# Fitting a nanobody to an arginine-rich face of lysozyme

This nanobody covered a largely helical face of a Hyphomicrobiales lysozyme, where arginines flank a small nonpolar patch of proline and methionine.

Target sequence: MRKCLAAPDAVPDKPYVAFLSLSYNIGTGAFCGSTVARRANAGDFRGACNAIPMWNRAGGQVVPGLINRRADEQRLCLEGTR

Starting nanobody: QVQLVETGGGLVQPGGSLKLSCAASGSIVRFYLMGWYRQAPGKQRELVATMSDNRVIDSEDSVKGRFTISRDNAKNTVYLQMNSLKPEDTAVYYCNALSSDPGGTEYWGQGTQVTVSS

Predicted structure:
């Protein structure tokens, strides 16, 4: 996950934890190519948080458990973007 | 190819109202998010409001109660109703859209100027 971020130590703690949780679940390759990583690298952490919920599929299907996990990750992420 | 076109910007007095529109044209694409960012002179671009196809996902605290975001999904169009405008709302307002695919294609409009001045 850190190799996908231009300035990983500048990421606020709560967004960082949310990105780590997402990256662990979807894989580092997918995270590096994601809108989440792209917006985070542009300094738009709030926009990155709001892109998390789009990652709700496994095997081409929407998975309700992923919807719930993404919502929790987004909520934590947004708490750290004040 | 998808293009986002903003309309509705202009000059308005403090306390006035404007309604911004952004229509997506080109190939039919489903958008996860459509929304608005703004950039004032000398400042970084900041989120104003963004929504999914059926609910507001996020909006900036300073505009809550004054700005209302809405969408017409059949037209791939997002709106921003801006009421009680203040000089600090002066900025270029950019339409933003994020496609539904997992990799997420991001689209930006060219921006529309909103100026709040007496």
């Amino acid at each position: 996950m850190r190799k996908c971020l231009a300035a990983p130590d500048a990421v606020p703690d709560k967004p960082y934890v949310a990105f780590l949780s997402l990256s662990y679940n979807i894989g580092t390759g997918a995270f590096c190519g994601s809108t989440v990583a792209r917006r985070a690298n542009a300094g738009d952490f709030r926009g990155a948080c709001n892109a998390i919920p789009m990652w709700n599929r496994a095997g081409g299907q929407v998975v309700p458990g992923l919807i719930n996990r993404r919502a929790d990750e987004q909520r934590l992420c947004l708490e750290g973007t004040r | 190819q998808v293009q986002l076109v903003e309309t509705g910007g202009g000059l308005v007095q403090p306390g006035g109202s404007l309604k911004l529109s952004c229509a997506a044209s080109g190939s039919i694409v489903r958008f996860y998010l459509m929304g608005w960012y703004r950039q004032a002179p000398g400042k970084q671009r900041e989120l104003v409001a963004t929504m999914s196809d059926n609910r507001v996902i996020d909006s900036e605290d300073s505009v809550k109660g004054r700005f209302t975001i809405s969408r017409d999904n059949a037209k791939n169009t997002v709106y921003l109703q801006m009421n009680s405008l203040k000089p600090e709302d002066t900025a270029v307002y950019y339409c933003n859209a994020l496609s539904s695919d997992p990799g997420g294609t991001e689209y930006w409009g060219q921006g529309t100027q909103v100026t709040v001045s007496s």

At the start, the binder's CDR2 and nearby framework met target R46 and N50, CDR1 lay against target P53 and M54, and CDR3 reached target T35, R38 and R39. All structures and outcomes here were computed, and none was measured experimentally.

Each design was compared with the reference, meaning the best design up to that point. Numbering is sequential along each chain, and residues belong to the binder unless marked as the target's.

## 1. T50Q/N96D

T50Q/N96D was predicted to be deleterious. T50 in CDR2 had only grazed target N50, while N96 in CDR3 had hydrogen-bonded to target R39. The mutant could not be placed reliably, so the cause stayed unclear.

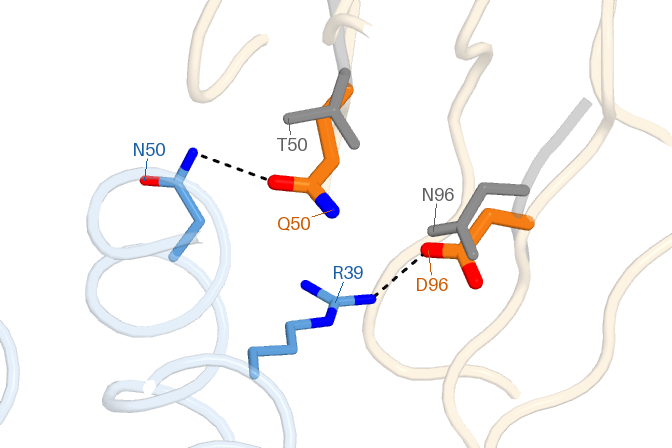
T50Q/N96D with target R39 and N50, showing old side chains in gray, new ones in orange and target residues in blue. These views use one predicted model apiece and draw its polar contacts as dashes; the text follows the consensus of the predictions, so the two can differ.

## 2. S59W/D101W

S59W/D101W came out behind in the prediction. The backbone of S59 in CDR2 had hydrogen-bonded to target R46, and D101 in CDR3 had brushed target M54. Tryptophan may have been too bulky at either site, but there was no dependable model to check.

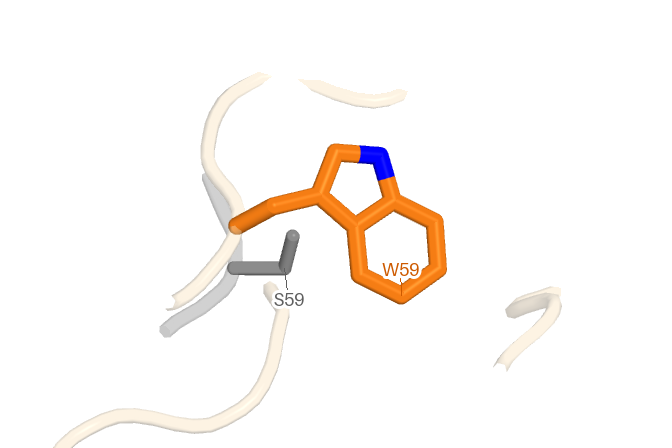
S59W, with no target residue near enough to draw.

## 3. D58N

D58N was expected to reduce affinity. In CDR2, D58 had formed a salt bridge with target R46, hydrogen-bonded to target N50 and rested against target L78. The new pose was uncertain, but asparagine is a neutral residue of similar size, which suggested that the charge mattered.

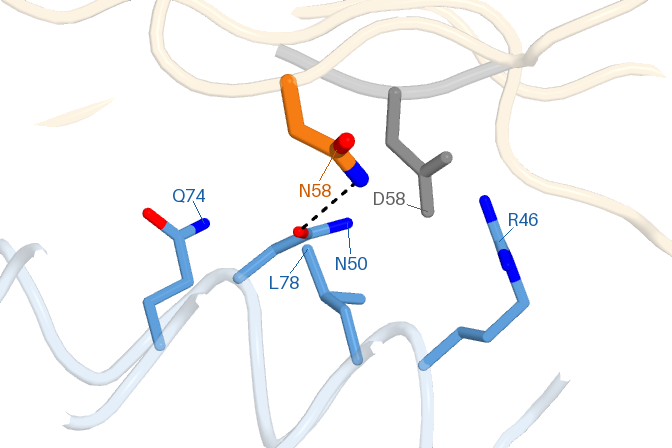
D58N with target R46, N50, Q74 and L78.

## 4. S99Y/E106Q

S99Y/E106Q, both in CDR3, scored below the reference. S99 had made scant contact with target M54, whereas E106 had formed salt bridges with target R38 and R39. Losing that charge was a plausible cause, though the mutant had no reliable pose and the tyrosine could have contributed.

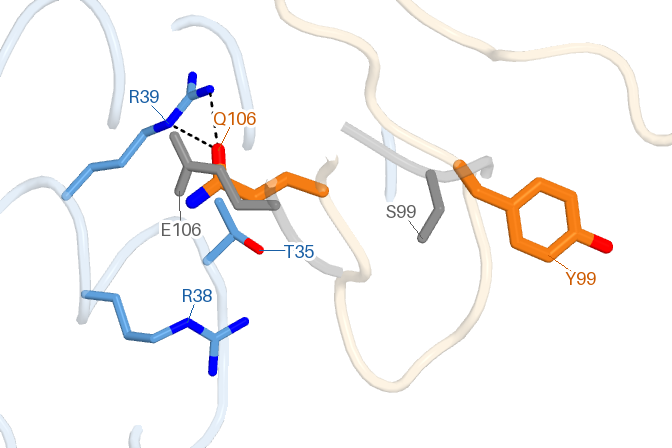
S99Y/E106Q with target T35, R38 and R39.

## 5. S52F

S52F was predicted to be beneficial and became the reference. This CDR2 serine had made no consistent contact, but phenylalanine reached target P53 and M54, probably burying that nonpolar patch under its ring.

Other contacts shifted too. The I57 backbone gained a hydrogen bond to target Q74, and D101 engaged target S34 and T35. Meanwhile, Y32 let go of target N50 and P53, and G104 lost its backbone hydrogen bond to target R38.

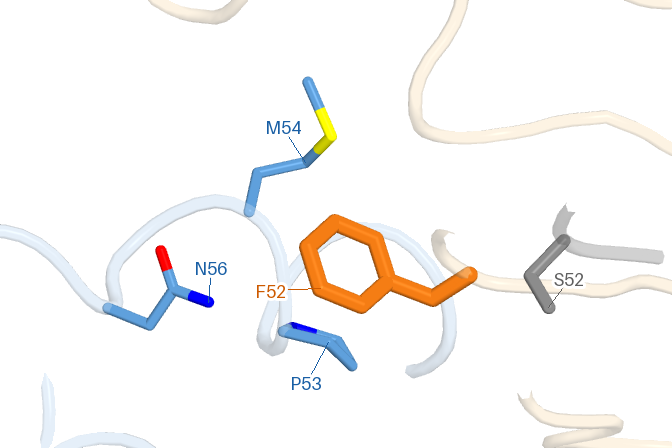
S52F with target P53, M54 and N56.

## 6. F52T/P102T

The prediction put F52T/P102T behind. It removed both the ring covering target P53 and M54 and the CDR3 proline lying against target W55. Reduced nonpolar packing was a reasonable explanation, although the new contacts could not be modelled with confidence.

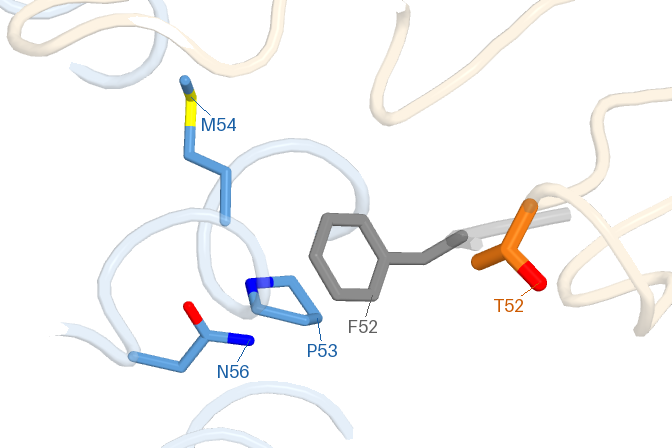
F52T with target P53, M54 and N56.

## 7. I28S/S100R

I28S/S100R was expected to enhance affinity, and both mutations were carried forward. Position 28 in CDR1 had no lasting contact before or after. In CDR3, S100 had skimmed target M54, while R100 lay against target M54 and R57.

Packing by arginine's long side chain may have outweighed repulsion from target R57 and lost contacts elsewhere, including P102 with target W55. Neither mutation was tested alone, however.

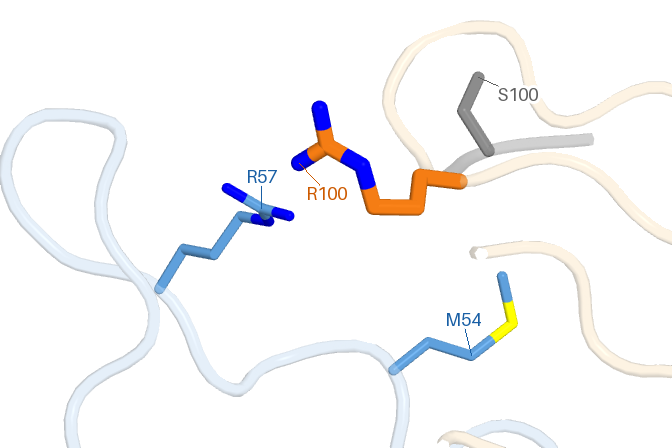
S100R with target M54 and R57.

## 8. D58E

D58E scored below the reference. Glutamate kept the salt bridge to target R46 and the contacts with target N50 and L78, but neighbouring S59 lost its backbone hydrogen bond to target R46. Together with D58N, this suggested that the site needed aspartate's short reach as well as its charge.

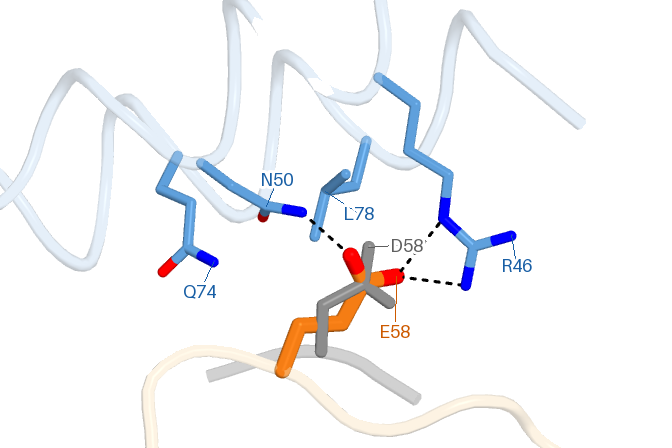
D58E with target R46, N50, Q74 and L78.

## 9. N96R/G104Y

N96R/G104Y was predicted to be strongly deleterious. In the reference's CDR3, N96 lightly touched target R39, and G104 sat at the edge of target T35 and R38. No trustworthy pose emerged. Repulsion between arginines and crowding by the tyrosine were both possible causes.

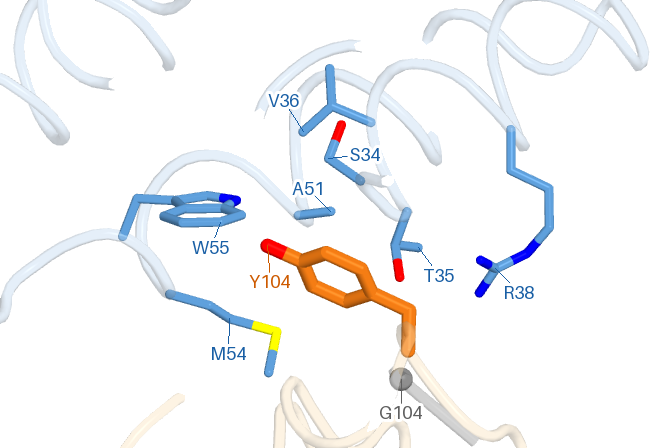
G104Y laid onto the earlier design's pose, with target S34, T35, V36, R38, A51, M54 and W55.

## 10. F31A/N96D

F31A/N96D was predicted to be neutral and was not kept. Position 31 in CDR1 traded a faint contact with target R57 for one with target M54. D96, like N96, hardly reached target R39, so the added charge apparently found no close partner.

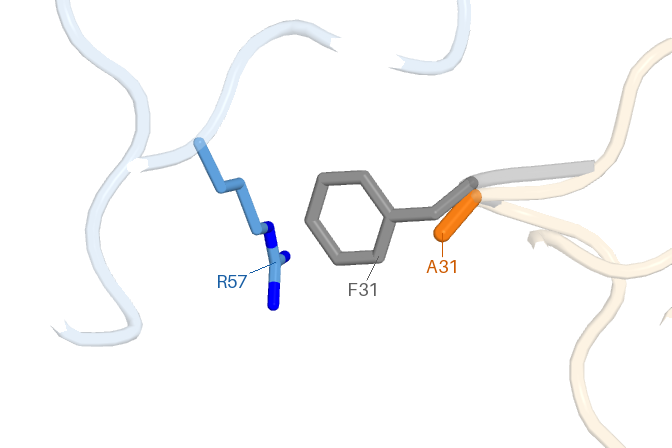
F31A with target R57.

## 11. I57L/G104L

I57L/G104L came out far behind in the prediction. In CDR2, position 57 kept its backbone hydrogen bond to target Q74 but shifted its packing from target N50 to P53. L104 lost glycine's light contacts, and D101 came away from target S34 and T35. This suggested a disturbed CDR3, without separating the mutations' effects.

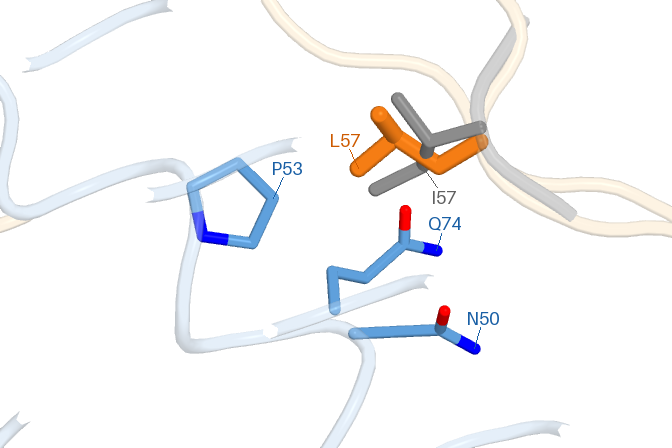
I57L with target N50, P53 and Q74.

## 12. N54D

N54D scored about level with the reference, which stayed in place. Neither side chain at this CDR2 position made a persistent contact with the target, probably explaining the lack of effect.

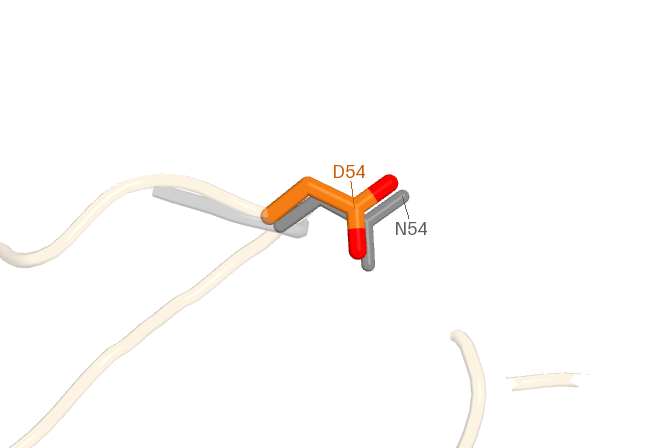
N54D, with no target residue near enough to draw.

## 13. N54D/E106D

N54D/E106D came out ahead in the prediction and became the reference. D54 still had no stable partner. E106 had by now retained a salt bridge only to target R39, whereas D106 paired with both target R38 and R39. Framework L47 also regained contact with target R46.

Since N54D alone had been neutral, E106D was the likely source of the gain, perhaps because its shorter side chain placed the carboxylate better.

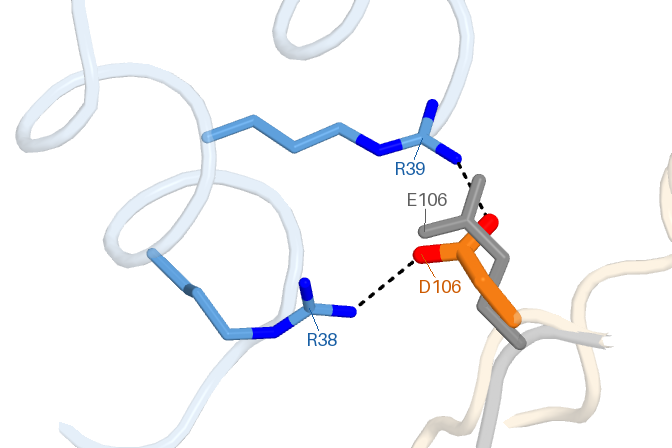
E106D with target R38 and R39.

## 14. L98V

L98V was expected to leave affinity about unchanged and was not adopted. Leucine in CDR3 had touched target T35 and M54, while the shorter valine reached only the former. New packing elsewhere, including L33 against target A51 and I57 against target P53, may have compensated.

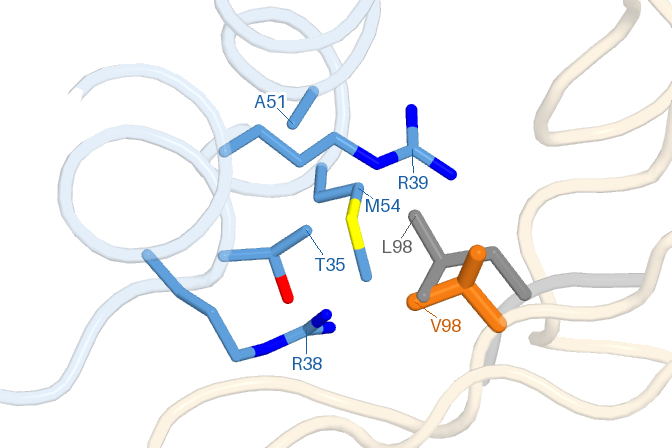
L98V with target T35, R38, R39, A51 and M54.

## 15. F52N/R55K

F52N/R55K, both in CDR2, scored far below the reference. N52 still touched target P53 and M54 and added a hydrogen bond to the proline's backbone, while K55 lost arginine's slight contact with target I67. D53 gained polar contacts with target N56 and R57. These additions seemingly could not replace the aromatic ring, though R55K may have shared the blame.

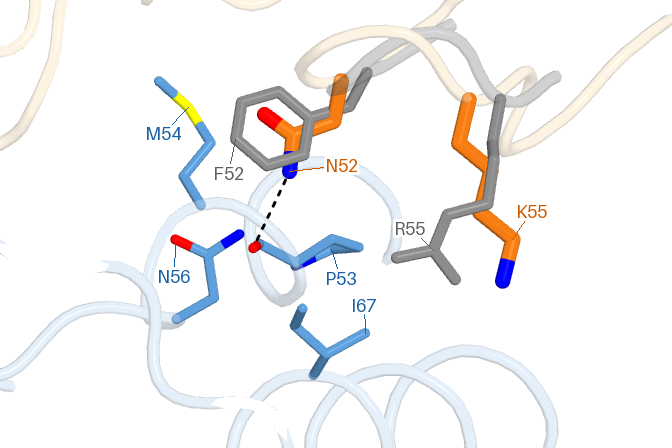
F52N/R55K with target P53, M54, N56 and I67.

## 16. L33Q/L98A

Reduced affinity was expected for L33Q/L98A. L33 in CDR1 had nestled against target N50 and M54. Glutamine kept the methionine contact and hydrogen-bonded to target R39 and the target N50 backbone, but A98 scarcely reached target T35 and M54. The loss of nonpolar bulk at either position may have outweighed the new bonds.

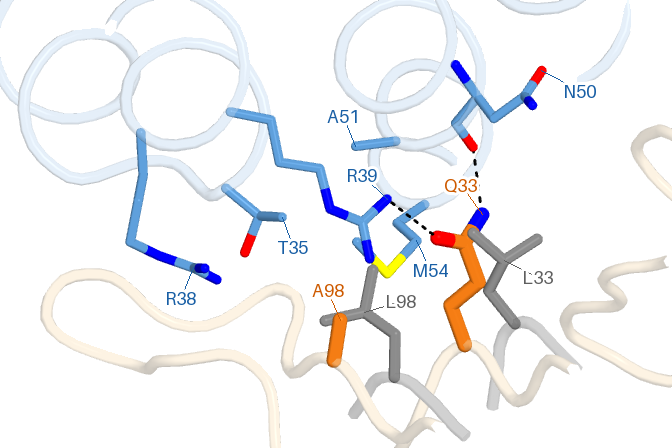
L33Q/L98A with target T35, R38, R39, N50, A51 and M54.

## 17. Y32R

Y32R was predicted to be strongly deleterious. The CDR1 tyrosine had only a marginal contact with target M54. Arginine packed there more closely but brought its positive charge near target R57, while L33 and T50 lost packing against target M54 and N50, respectively. Repulsion and local rearrangement could both have contributed.

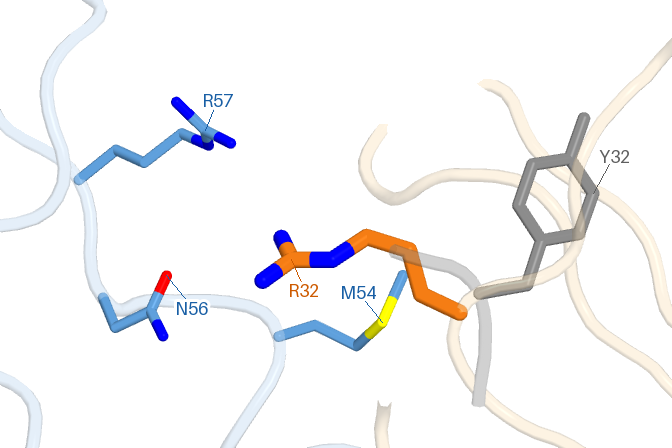
Y32R with target M54, N56 and R57.

## 18. G104L

G104L was expected to reduce affinity sharply. The glycine backbone had hydrogen-bonded to target R38, whereas leucine held no stable contact, and L47, T50 and D58 also lost packing. CDR3 may need glycine's small size or backbone freedom here. This mutation could therefore have accounted for much of the drop in design 11.

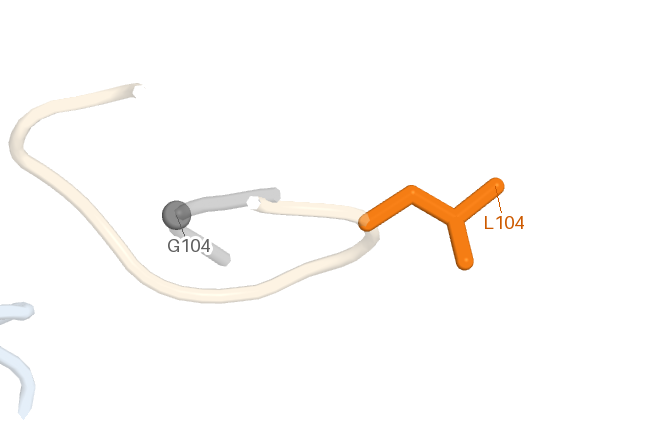
G104L with the old binder laid onto the new pose and no target residue near enough to draw.

## The resulting nanobody

Design 13 was the best overall, carrying I28S/S52F/N54D/S100R/E106D. It scored far above the starting nanobody, and its interface was modelled with confidence.

Final sequence: QVQLVETGGGLVQPGGSLKLSCAASGSSVRFYLMGWYRQAPGKQRELVATMFDDRVIDSEDSVKGRFTISRDNAKNTVYLQMNSLKPEDTAVYYCNALSRDPGGTDYWGQGTQVTVSS

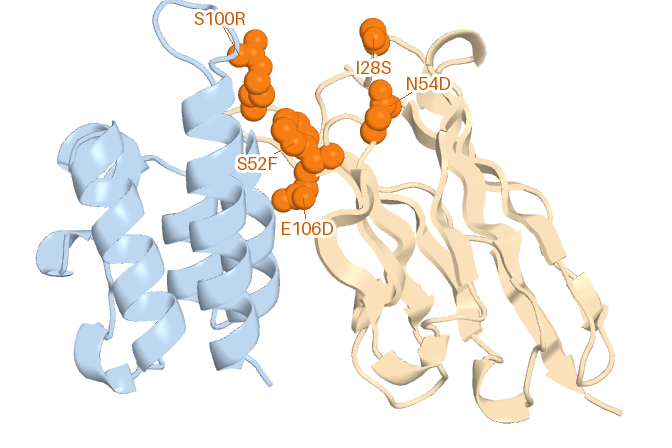
The final complex, with the target in pale blue, the binder in pale orange and side chains that differ from the start as orange spheres.

## What this target wants from a binder

The predictions favored nonpolar packing around target P53 and M54, with an aromatic ring at binder position 52 supported by L33 and L98. Valine was tolerated at 98. R100 extended the packing toward target R57, although its benefit was never separated from I28S.

On either side, the predictions favored short acidic side chains: D58 facing target R46, assisted by E60 and the S59 backbone, and D106 facing target R38 and R39. They also favored keeping glycine at 104, in a loop where D101 held target S34 and T35.

The changes to avoid were bulk at 104, a longer or uncharged residue at 58, and arginine at 32. Designs that traded central hydrophobic side chains for hydrogen bonds also fell behind, and acids added without a close partner brought no evident predicted gain.